# Fitting a nanobody to a DUF2750 protein

The surface this nanobody covers on its target, a DUF2750 domain-containing protein from Paraferrimonas, has two parts. A helical stretch presents arginines, a tryptophan and acidic side chains, while the neighbouring strands and loops mix hydrophobic and polar groups.

Target sequence: MTADNRFKQTINAIKQAKQVWILVDEHGCVMLNSDDEDCVPVWSSQQDAQAFAVEEWQHCQAKAIKLSDWRSRWSRGLEQDDLAVVVHPDNDGMGVVVDAMEFDFELSKR

Starting nanobody: QVQLVESGGGLVQAEGSLRLSCLVSGDVSDLDNVGWYRQAPGKQREFVARILGEGFTVYADSVRGRFTISKDNSKKTLYLQMGSLQPEDTAVYYCRLLDDGDYWGQGTQVTVSS

The predicted pose of the binder on its target:
């Protein structure tokens, strides 16, 4: 499955479930770095998020954020913080990285 | 009109701790999208920490594990507990609120001596 195909499938699944999944630890939201850009990793399900939580992330928990809360709070905050979103990274590779407002726009499409 | 006022800055020794406060006044119901930034001399202003909806927190990598952001909605106050301070944490610290508008405080100086 290509990174672009995984991106589109994940976006659609998030919109259907009306939830965005992230990883958290005792210090808050987990972030990854891609080409000197800090990214919040997101998934469409608990299972996909937990599957990433191995090795150095083995103590992280998957948490759901309501899509409405993501769009009203997270999108604006991440944009202002210069934090990107990486969609469905896995152990084989980084997912597609998009700006926070580009991610928000994809979530708003019908 | 929304106003933000920082306090709690000062001079502290390396490895020390400091607690910053940001009092928010005006027509604000919730502190749901609030954060801290800092600007060191000769550098660009940088993100430090943010609280997002439902209390989720995000930290810049350089402070994660050392700083703790928190809020008290009843007091309309945002806090930054800073621990294990190092000289590179020396900066003016600003609080920021994203509501209908984008509001900044005046800043409070934190100086960490070696």

All structures and binding changes here are computed, and none is confirmed by measurement. Numbering is sequential along each chain and follows no antibody scheme. Each design makes one swap in the incumbent, the best binder so far.

## Leu98Ser

What does Leu98Ser do to affinity for the target?

Prediction: It reduces it.

Leu98, in the binder's third binding loop (CDR3), rests against target Arg76 and Gln80. With serine, no reliable binding pose emerges, perhaps because the small polar side chain cannot cover those long neighbours. Leucine stays.

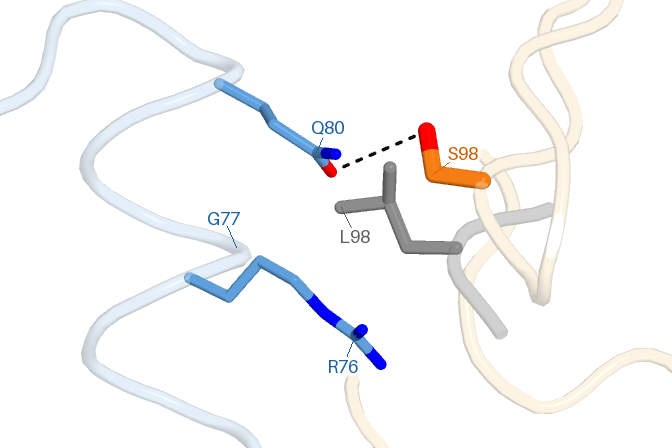
Leu98Ser beside target Arg76, Gly77 and Gln80, with the old side chain gray, the new one orange and target residues blue. Only one of the repeated predictions is pictured each time, with dashes for its possible hydrogen bonds; the description keeps to bonds found in a majority of the models.

## Phe56Gln

Is the Phe56Gln design going to bind worse?

Prediction: No, far better.

In CDR2, Phe56 touches target Ile22, Val24, Lys63, Ile65 and Trp74. Glutamine keeps Ile22 and Trp74 and hydrogen-bonds to Lys63, suggesting that an amide suits this partly polar patch. Binder Val58 also gains contact with target Trp74, and binder Gly101 makes a backbone hydrogen bond to target Arg76. This becomes the incumbent.

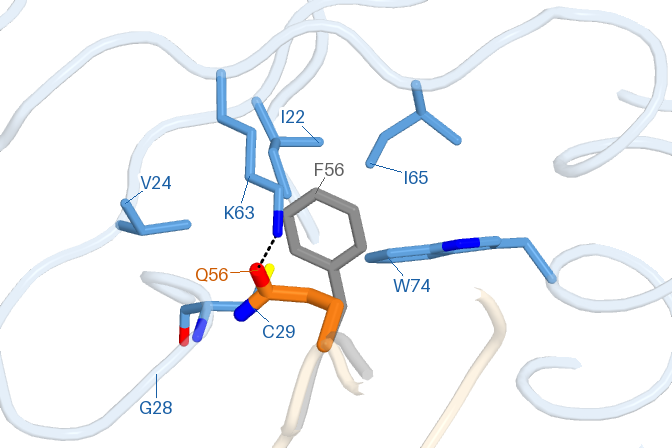
Phe56Gln among target residues including Ile22, Lys63 and Trp74.

## Val58Ile

Does Val58Ile make the nanobody bind better?

Prediction: Yes, binding goes up.

This CDR2 valine leans on target Trp74, whereas isoleucine reaches target Cys29, Met31 and Leu83. That hydrophobic contact may outweigh losing the binder's Gly101 hydrogen bond and bringing binder Asp61 near the like-charged target Asp38. The swap is kept.

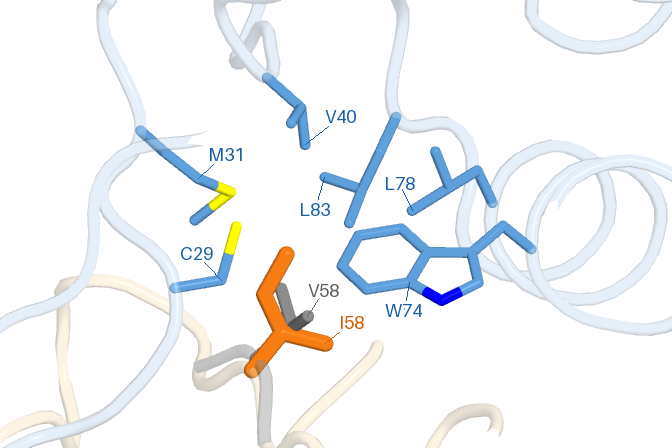
Val58Ile among target residues including Cys29, Met31, Trp74 and Leu83.

## Asp102Thr

Compared with the incumbent, does Asp102Thr improve binding?

Prediction: No, binding is on a par.

Asp102 in CDR3 only grazes target Gln80, and threonine finds no lasting partner. Elsewhere, gains and losses appear to balance: binder Ile58, for example, trades target Cys29 and Leu83 for Trp74. The incumbent stands.

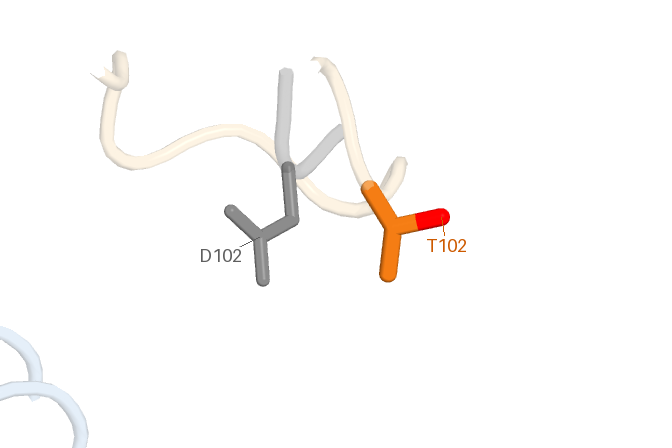
Asp102Thr, with the old binder laid onto the new pose and no target residue close enough to draw.

## Arg50Asn

Does Arg50Asn strengthen the binder's hold?

Prediction: No, binding gets much weaker.

Arg50 in CDR2 lies against target Gly77 and forms a salt bridge with target Asp81. The asparagine design has no dependable pose, plausibly because a short, neutral side chain supplies neither the reach nor the charge. Arginine stays.

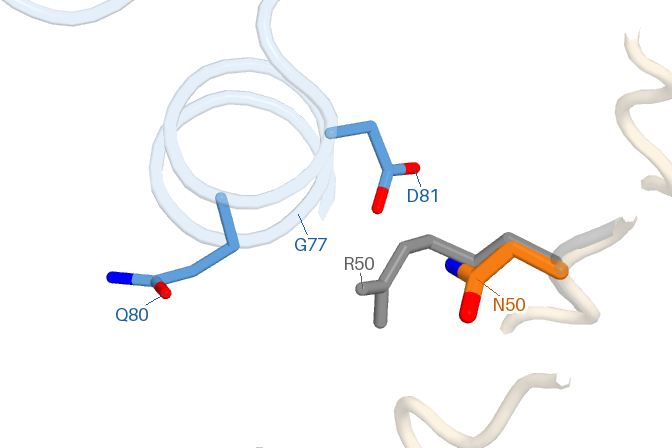
Arg50Asn laid onto the earlier design's pose, beside target Gly77, Gln80 and Asp81.

## Arg50Lys

How does Arg50Lys affect affinity?

Prediction: It reduces it sharply.

Lysine keeps the salt bridge to target Asp81 and hydrogen-bonds to target Gln80 and the Gly77 backbone. However, arginine's close packing goes, as does the hydrogen bond from binder Arg96 to target Gln80. Positive charge alone seems insufficient, and the swap is dropped.

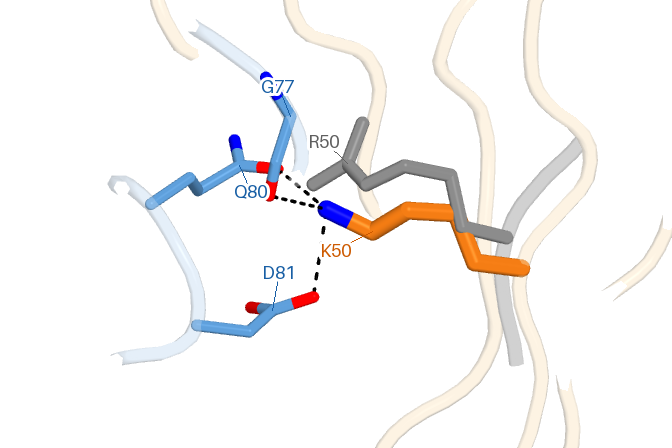
Arg50Lys beside target Gly77, Gln80 and Asp81.

## Asp102Phe

Will the Asp102Phe design bind worse?

Prediction: Yes, far worse.

Where aspartate skims target Gln80, phenylalanine settles against target Leu83, and the binder shifts. Binder Gln56 loses target Ile22 and its hydrogen bond to Lys63. The new hydrophobic contact seems to come at the expense of the existing fit, so Asp102 stays.

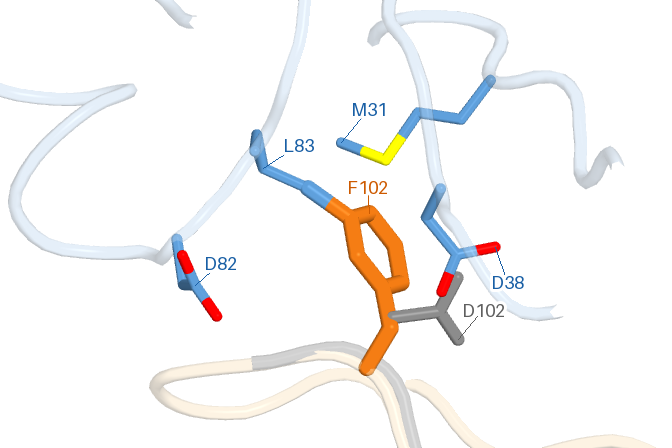
Asp102Phe, with the old binder laid onto the new pose, near target Met31, Asp38, Asp82 and Leu83.

## Asp100Lys

Does Asp100Lys improve on the incumbent's binding?

Prediction: No, the two are about level.

Asp100 in CDR3 brushes target Arg76, and lysine makes no stable contact. Target Gln80 switches its hydrogen bond from binder Arg96 to Arg50. Position 100 is probably too peripheral for a charge reversal to matter much, and the swap is not kept.

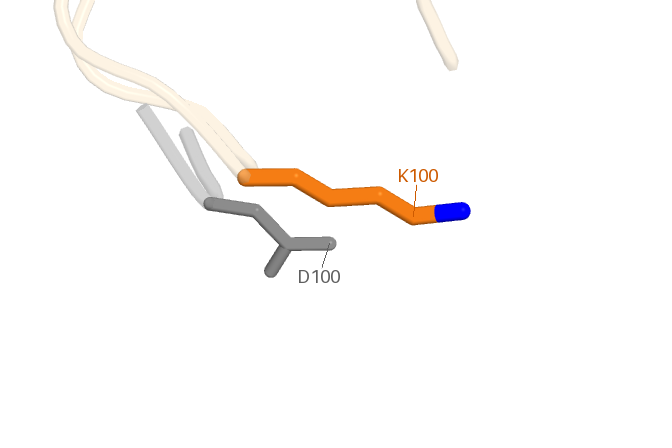
Asp100Lys, with no target residue close enough to draw.

## Arg50Trp

Does Arg50Trp tighten the binder's grip?

Prediction: No, it weakens it greatly.

Tryptophan is large and flat but cannot replace arginine's salt bridge to target Asp81, and its rigid rings may fit poorly over target Gly77. No convincing pose is found, and the incumbent remains.

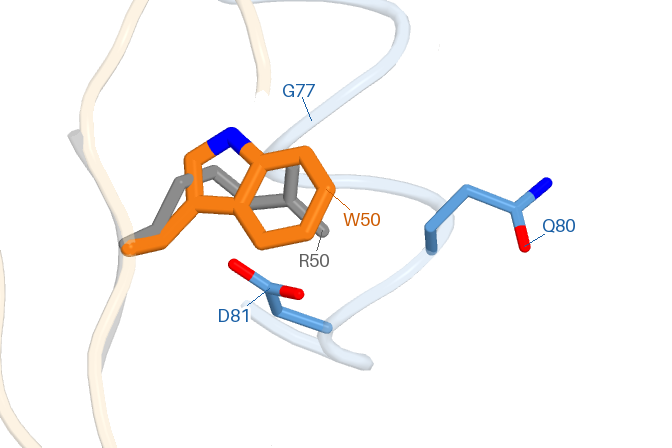
Arg50Trp laid onto the earlier design's pose, beside target Gly77, Gln80 and Asp81.

## Leu98Met

What happens to affinity with Leu98Met?

Prediction: It falls.

Like leucine, methionine touches target Arg76 and Gln80. Yet binder Asp32 and Asn33 lose their packing against target Arg73, and binder Gln56 loses target Ile22. The more flexible side chain may seat the binder less well. Leucine is retained.

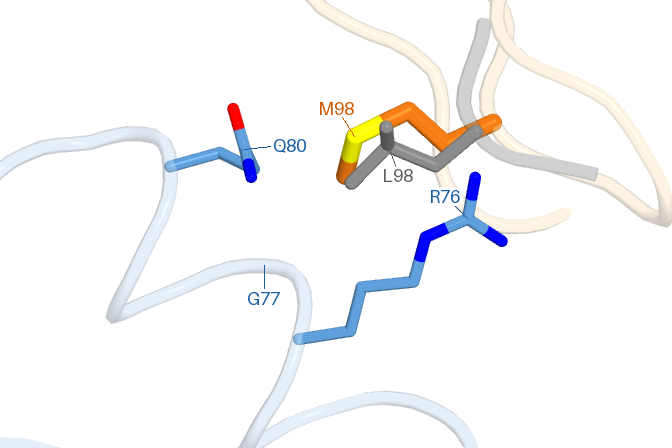
Leu98Met beside target Arg76, Gly77 and Gln80.

## Leu52Phe

Is Leu52Phe going to make binding worse?

Prediction: No, better.

Leu52 in CDR2 contacts target Trp74, while phenylalanine covers both Trp74 and Arg73. Its flat ring probably suits those broad side chains. Target Trp74 also gains a hydrogen bond from binder Glu54 and contact with binder Ile58, and the binder's Gly101 hydrogen bond returns. This is the new incumbent.

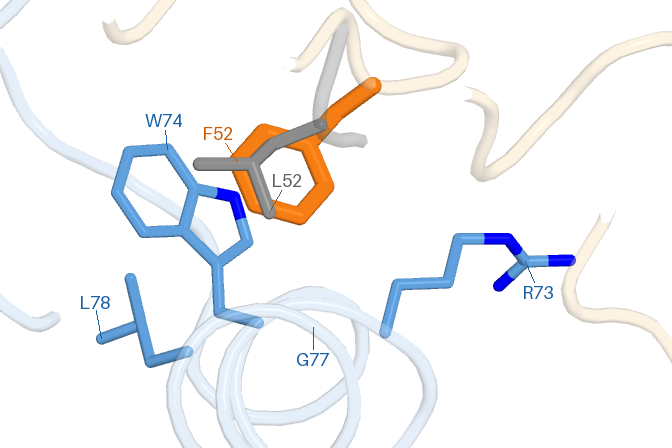
Leu52Phe beside target Arg73, Trp74, Gly77 and Leu78.

## Leu98Arg

Does Leu98Arg help the nanobody bind?

Prediction: No, it binds worse.

Arginine keeps leucine's contact with target Gln80 but puts a positive charge beside target Arg76, which likely repels it. Hydrogen bonds from binder Arg96 and Asp99 disappear, and new polar contacts from binder Arg50 and Glu54 apparently fail to compensate. The swap is dropped.

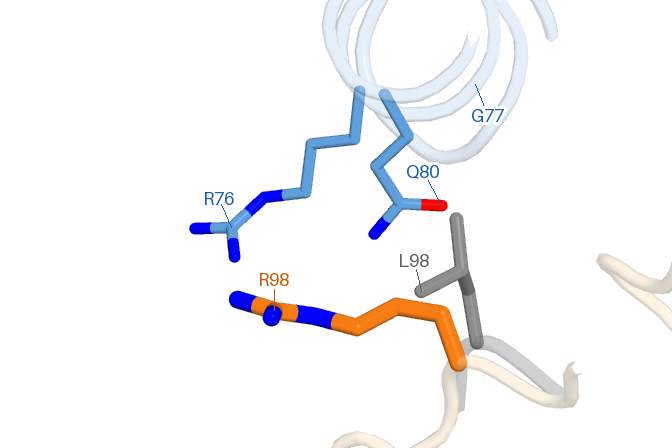
Leu98Arg beside target Arg76, Gly77 and Gln80.

## Phe52Tyr

Set against the incumbent, does Phe52Tyr improve binding?

Prediction: No, binding declines.

Both rings lie against target Arg73 and Trp74. Binder Glu54 gains a salt bridge to that arginine, while binder Arg50 loses packing against target Asp81. The added hydroxyl may disturb the fit, but the contacts give no clear explanation. Phenylalanine stays.

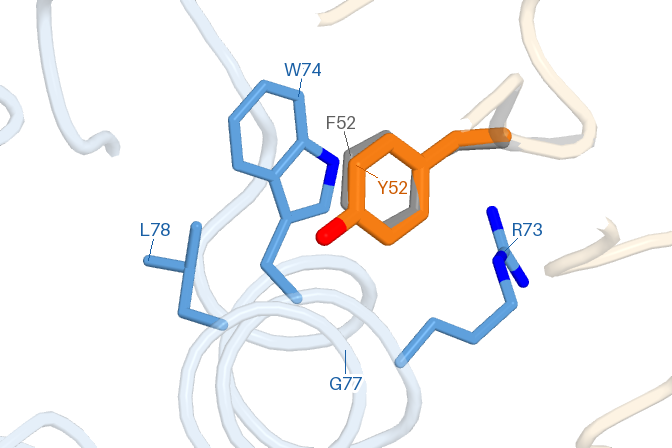
Phe52Tyr beside target Arg73, Trp74, Gly77 and Leu78.

## Tyr59Met

Does Tyr59Met strengthen the hold on the target?

Prediction: No, binding stays roughly where it is.

Tyr59 in CDR2 rests on target His27, whereas methionine only skims His27 and Met31. Target Arg73 changes salt-bridge partner from binder Asp32 to Glu54, and binder Ile58 regains target Leu83. The ring seems dispensable, but the incumbent stands.

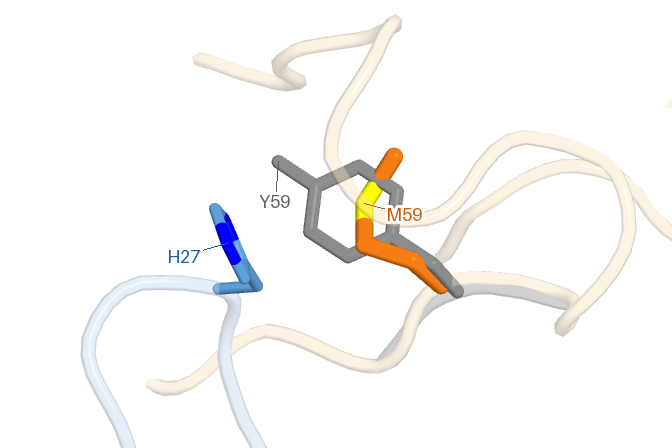
Tyr59Met beside target His27.

## Ile58Val

What does going back with Ile58Val do to affinity?

Prediction: It leaves it about the same.

Valine keeps target Cys29 and Trp74 but gives up Met31. Isoleucine's earlier predicted advantage thus seems to depend on context, perhaps fading now that binder Phe52 adds bulk nearby. Isoleucine is carried forward.

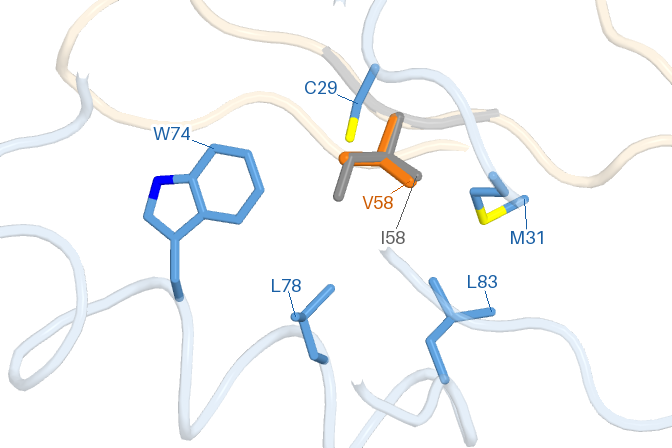
Ile58Val among target Cys29, Met31, Trp74, Leu78 and Leu83.

## Arg50Lys, with Phe52 in place

Will Arg50Lys make this incumbent bind worse?

Prediction: Yes, far worse.

This time lysine preserves both the packing against target Gly77 and Asp81 and the salt bridge, though binder Asn33 loses packing against target Arg73. The contacts do not explain so large a change. Arginine's broad, flat tip may offer a geometry that lysine cannot, and it stays.

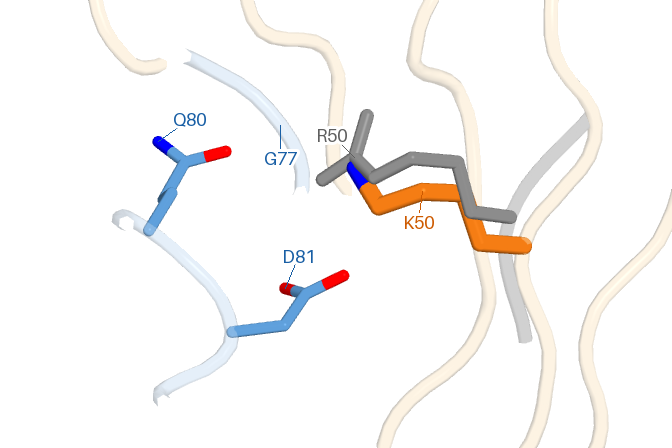
Arg50Lys next to target Gly77, Gln80 and Asp81.

## Arg50Asp

Does Arg50Asp make for better binding?

Prediction: No, it binds much worse.

Aspartate would replace the salt bridge to target Asp81 with a short side chain of like charge, a probable reason why no trustworthy pose appears. The swap is discarded.

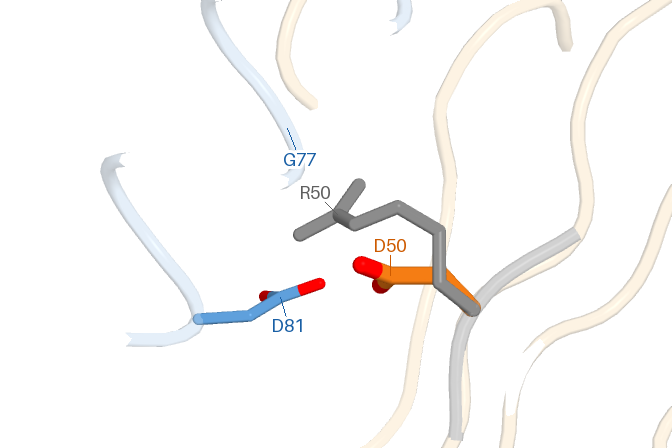
Arg50Asp laid onto the earlier design's pose, beside target Gly77 and Asp81.

## Leu98Gln

Relative to the incumbent, is binding improved by Leu98Gln?

Prediction: No, it declines.

Glutamine still touches target Gln80 but loses leucine's contact with target Arg76, which also loses its hydrogen bond to binder Gly101. A polar tip seems less suited to lying along that arginine. Leucine remains.

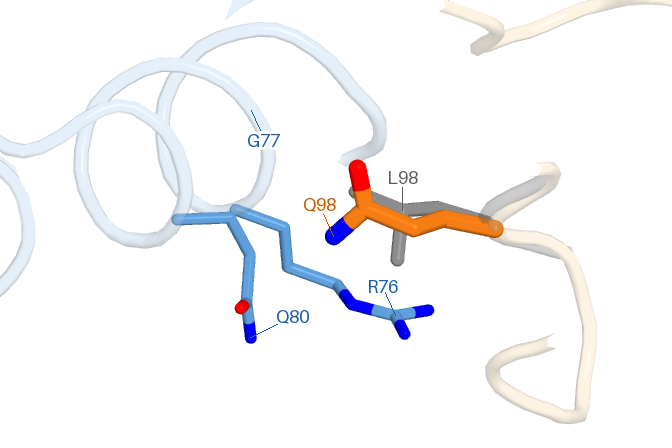
Leu98Gln beside target Arg76, Gly77 and Gln80.

## Phe52Ile

Does Phe52Ile give the binder a firmer hold?

Prediction: No, binding gets far weaker.

Isoleucine still reaches target Arg73 and Trp74, but hydrogen bonds from binder Glu54 and Gly101 vanish, along with binder Asn33's packing. A side chain that branches near the backbone may support the surrounding interface less well than a ring. The swap is not kept.

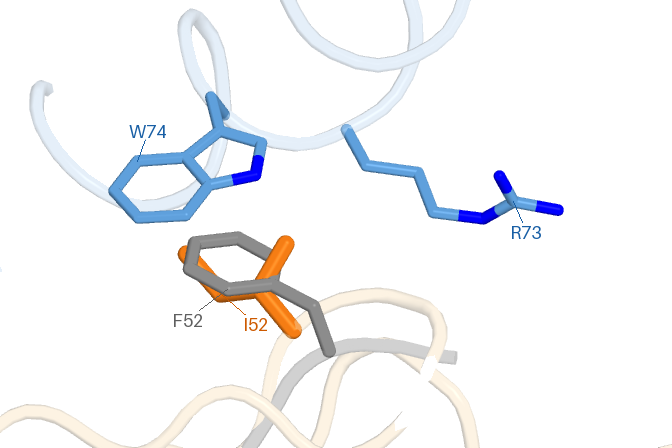
Phe52Ile beside target Arg73 and Trp74.

## Leu52Phe + Phe56Gln + Val58Ile

The best design overall carries Leu52Phe + Phe56Gln + Val58Ile, all in CDR2. It is predicted to bind far better than the starting nanobody, with a confidently modelled interface.

Final sequence: QVQLVESGGGLVQAEGSLRLSCLVSGDVSDLDNVGWYRQAPGKQREFVARIFGEGQTIYADSVRGRFTISKDNSKKTLYLQMGSLQPEDTAVYYCRLLDDGDYWGQGTQVTVSS

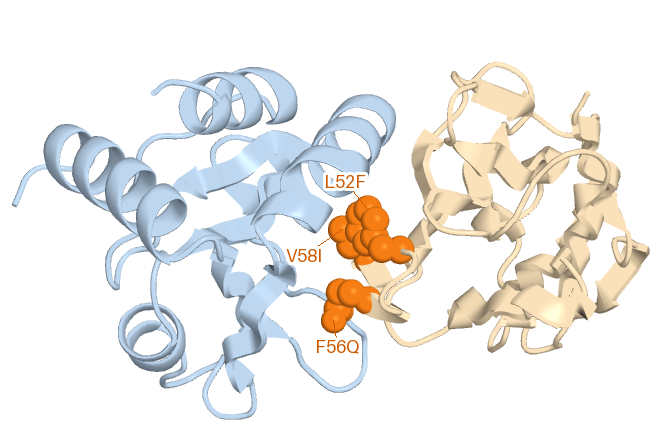
The whole final complex, with the target pale blue, the binder pale orange and the Leu52Phe + Phe56Gln + Val58Ile side chains as orange spheres.

## What this target wants from a binder

Along the helical stretch, the predictions favor arginine at binder position 50, paired with target Asp81, and leucine at 98, against target Arg76 and Gln80. At 52 they favor a plain aromatic ring over target Arg73 and Trp74, with phenylalanine ahead of leucine, tyrosine and isoleucine.

Over the strands and loops, they favor glutamine at binder position 56, where it can hydrogen-bond to target Lys63, and a branched hydrophobic residue at 58, where valine matches isoleucine once Phe52 is present. The modelled interface also includes a backbone hydrogen bond from binder Thr57 to target Cys29 and a salt bridge from binder Arg64 to target Asp25, though no swap tests either.

The edges look more tolerant, with Tyr59Met, Asp100Lys and Asp102Thr each changing predicted binding little. The predictions argue against phenylalanine at 102, which shifts the pose, and against replacing binder Arg50 or Leu98, even with relatives as close as lysine and methionine.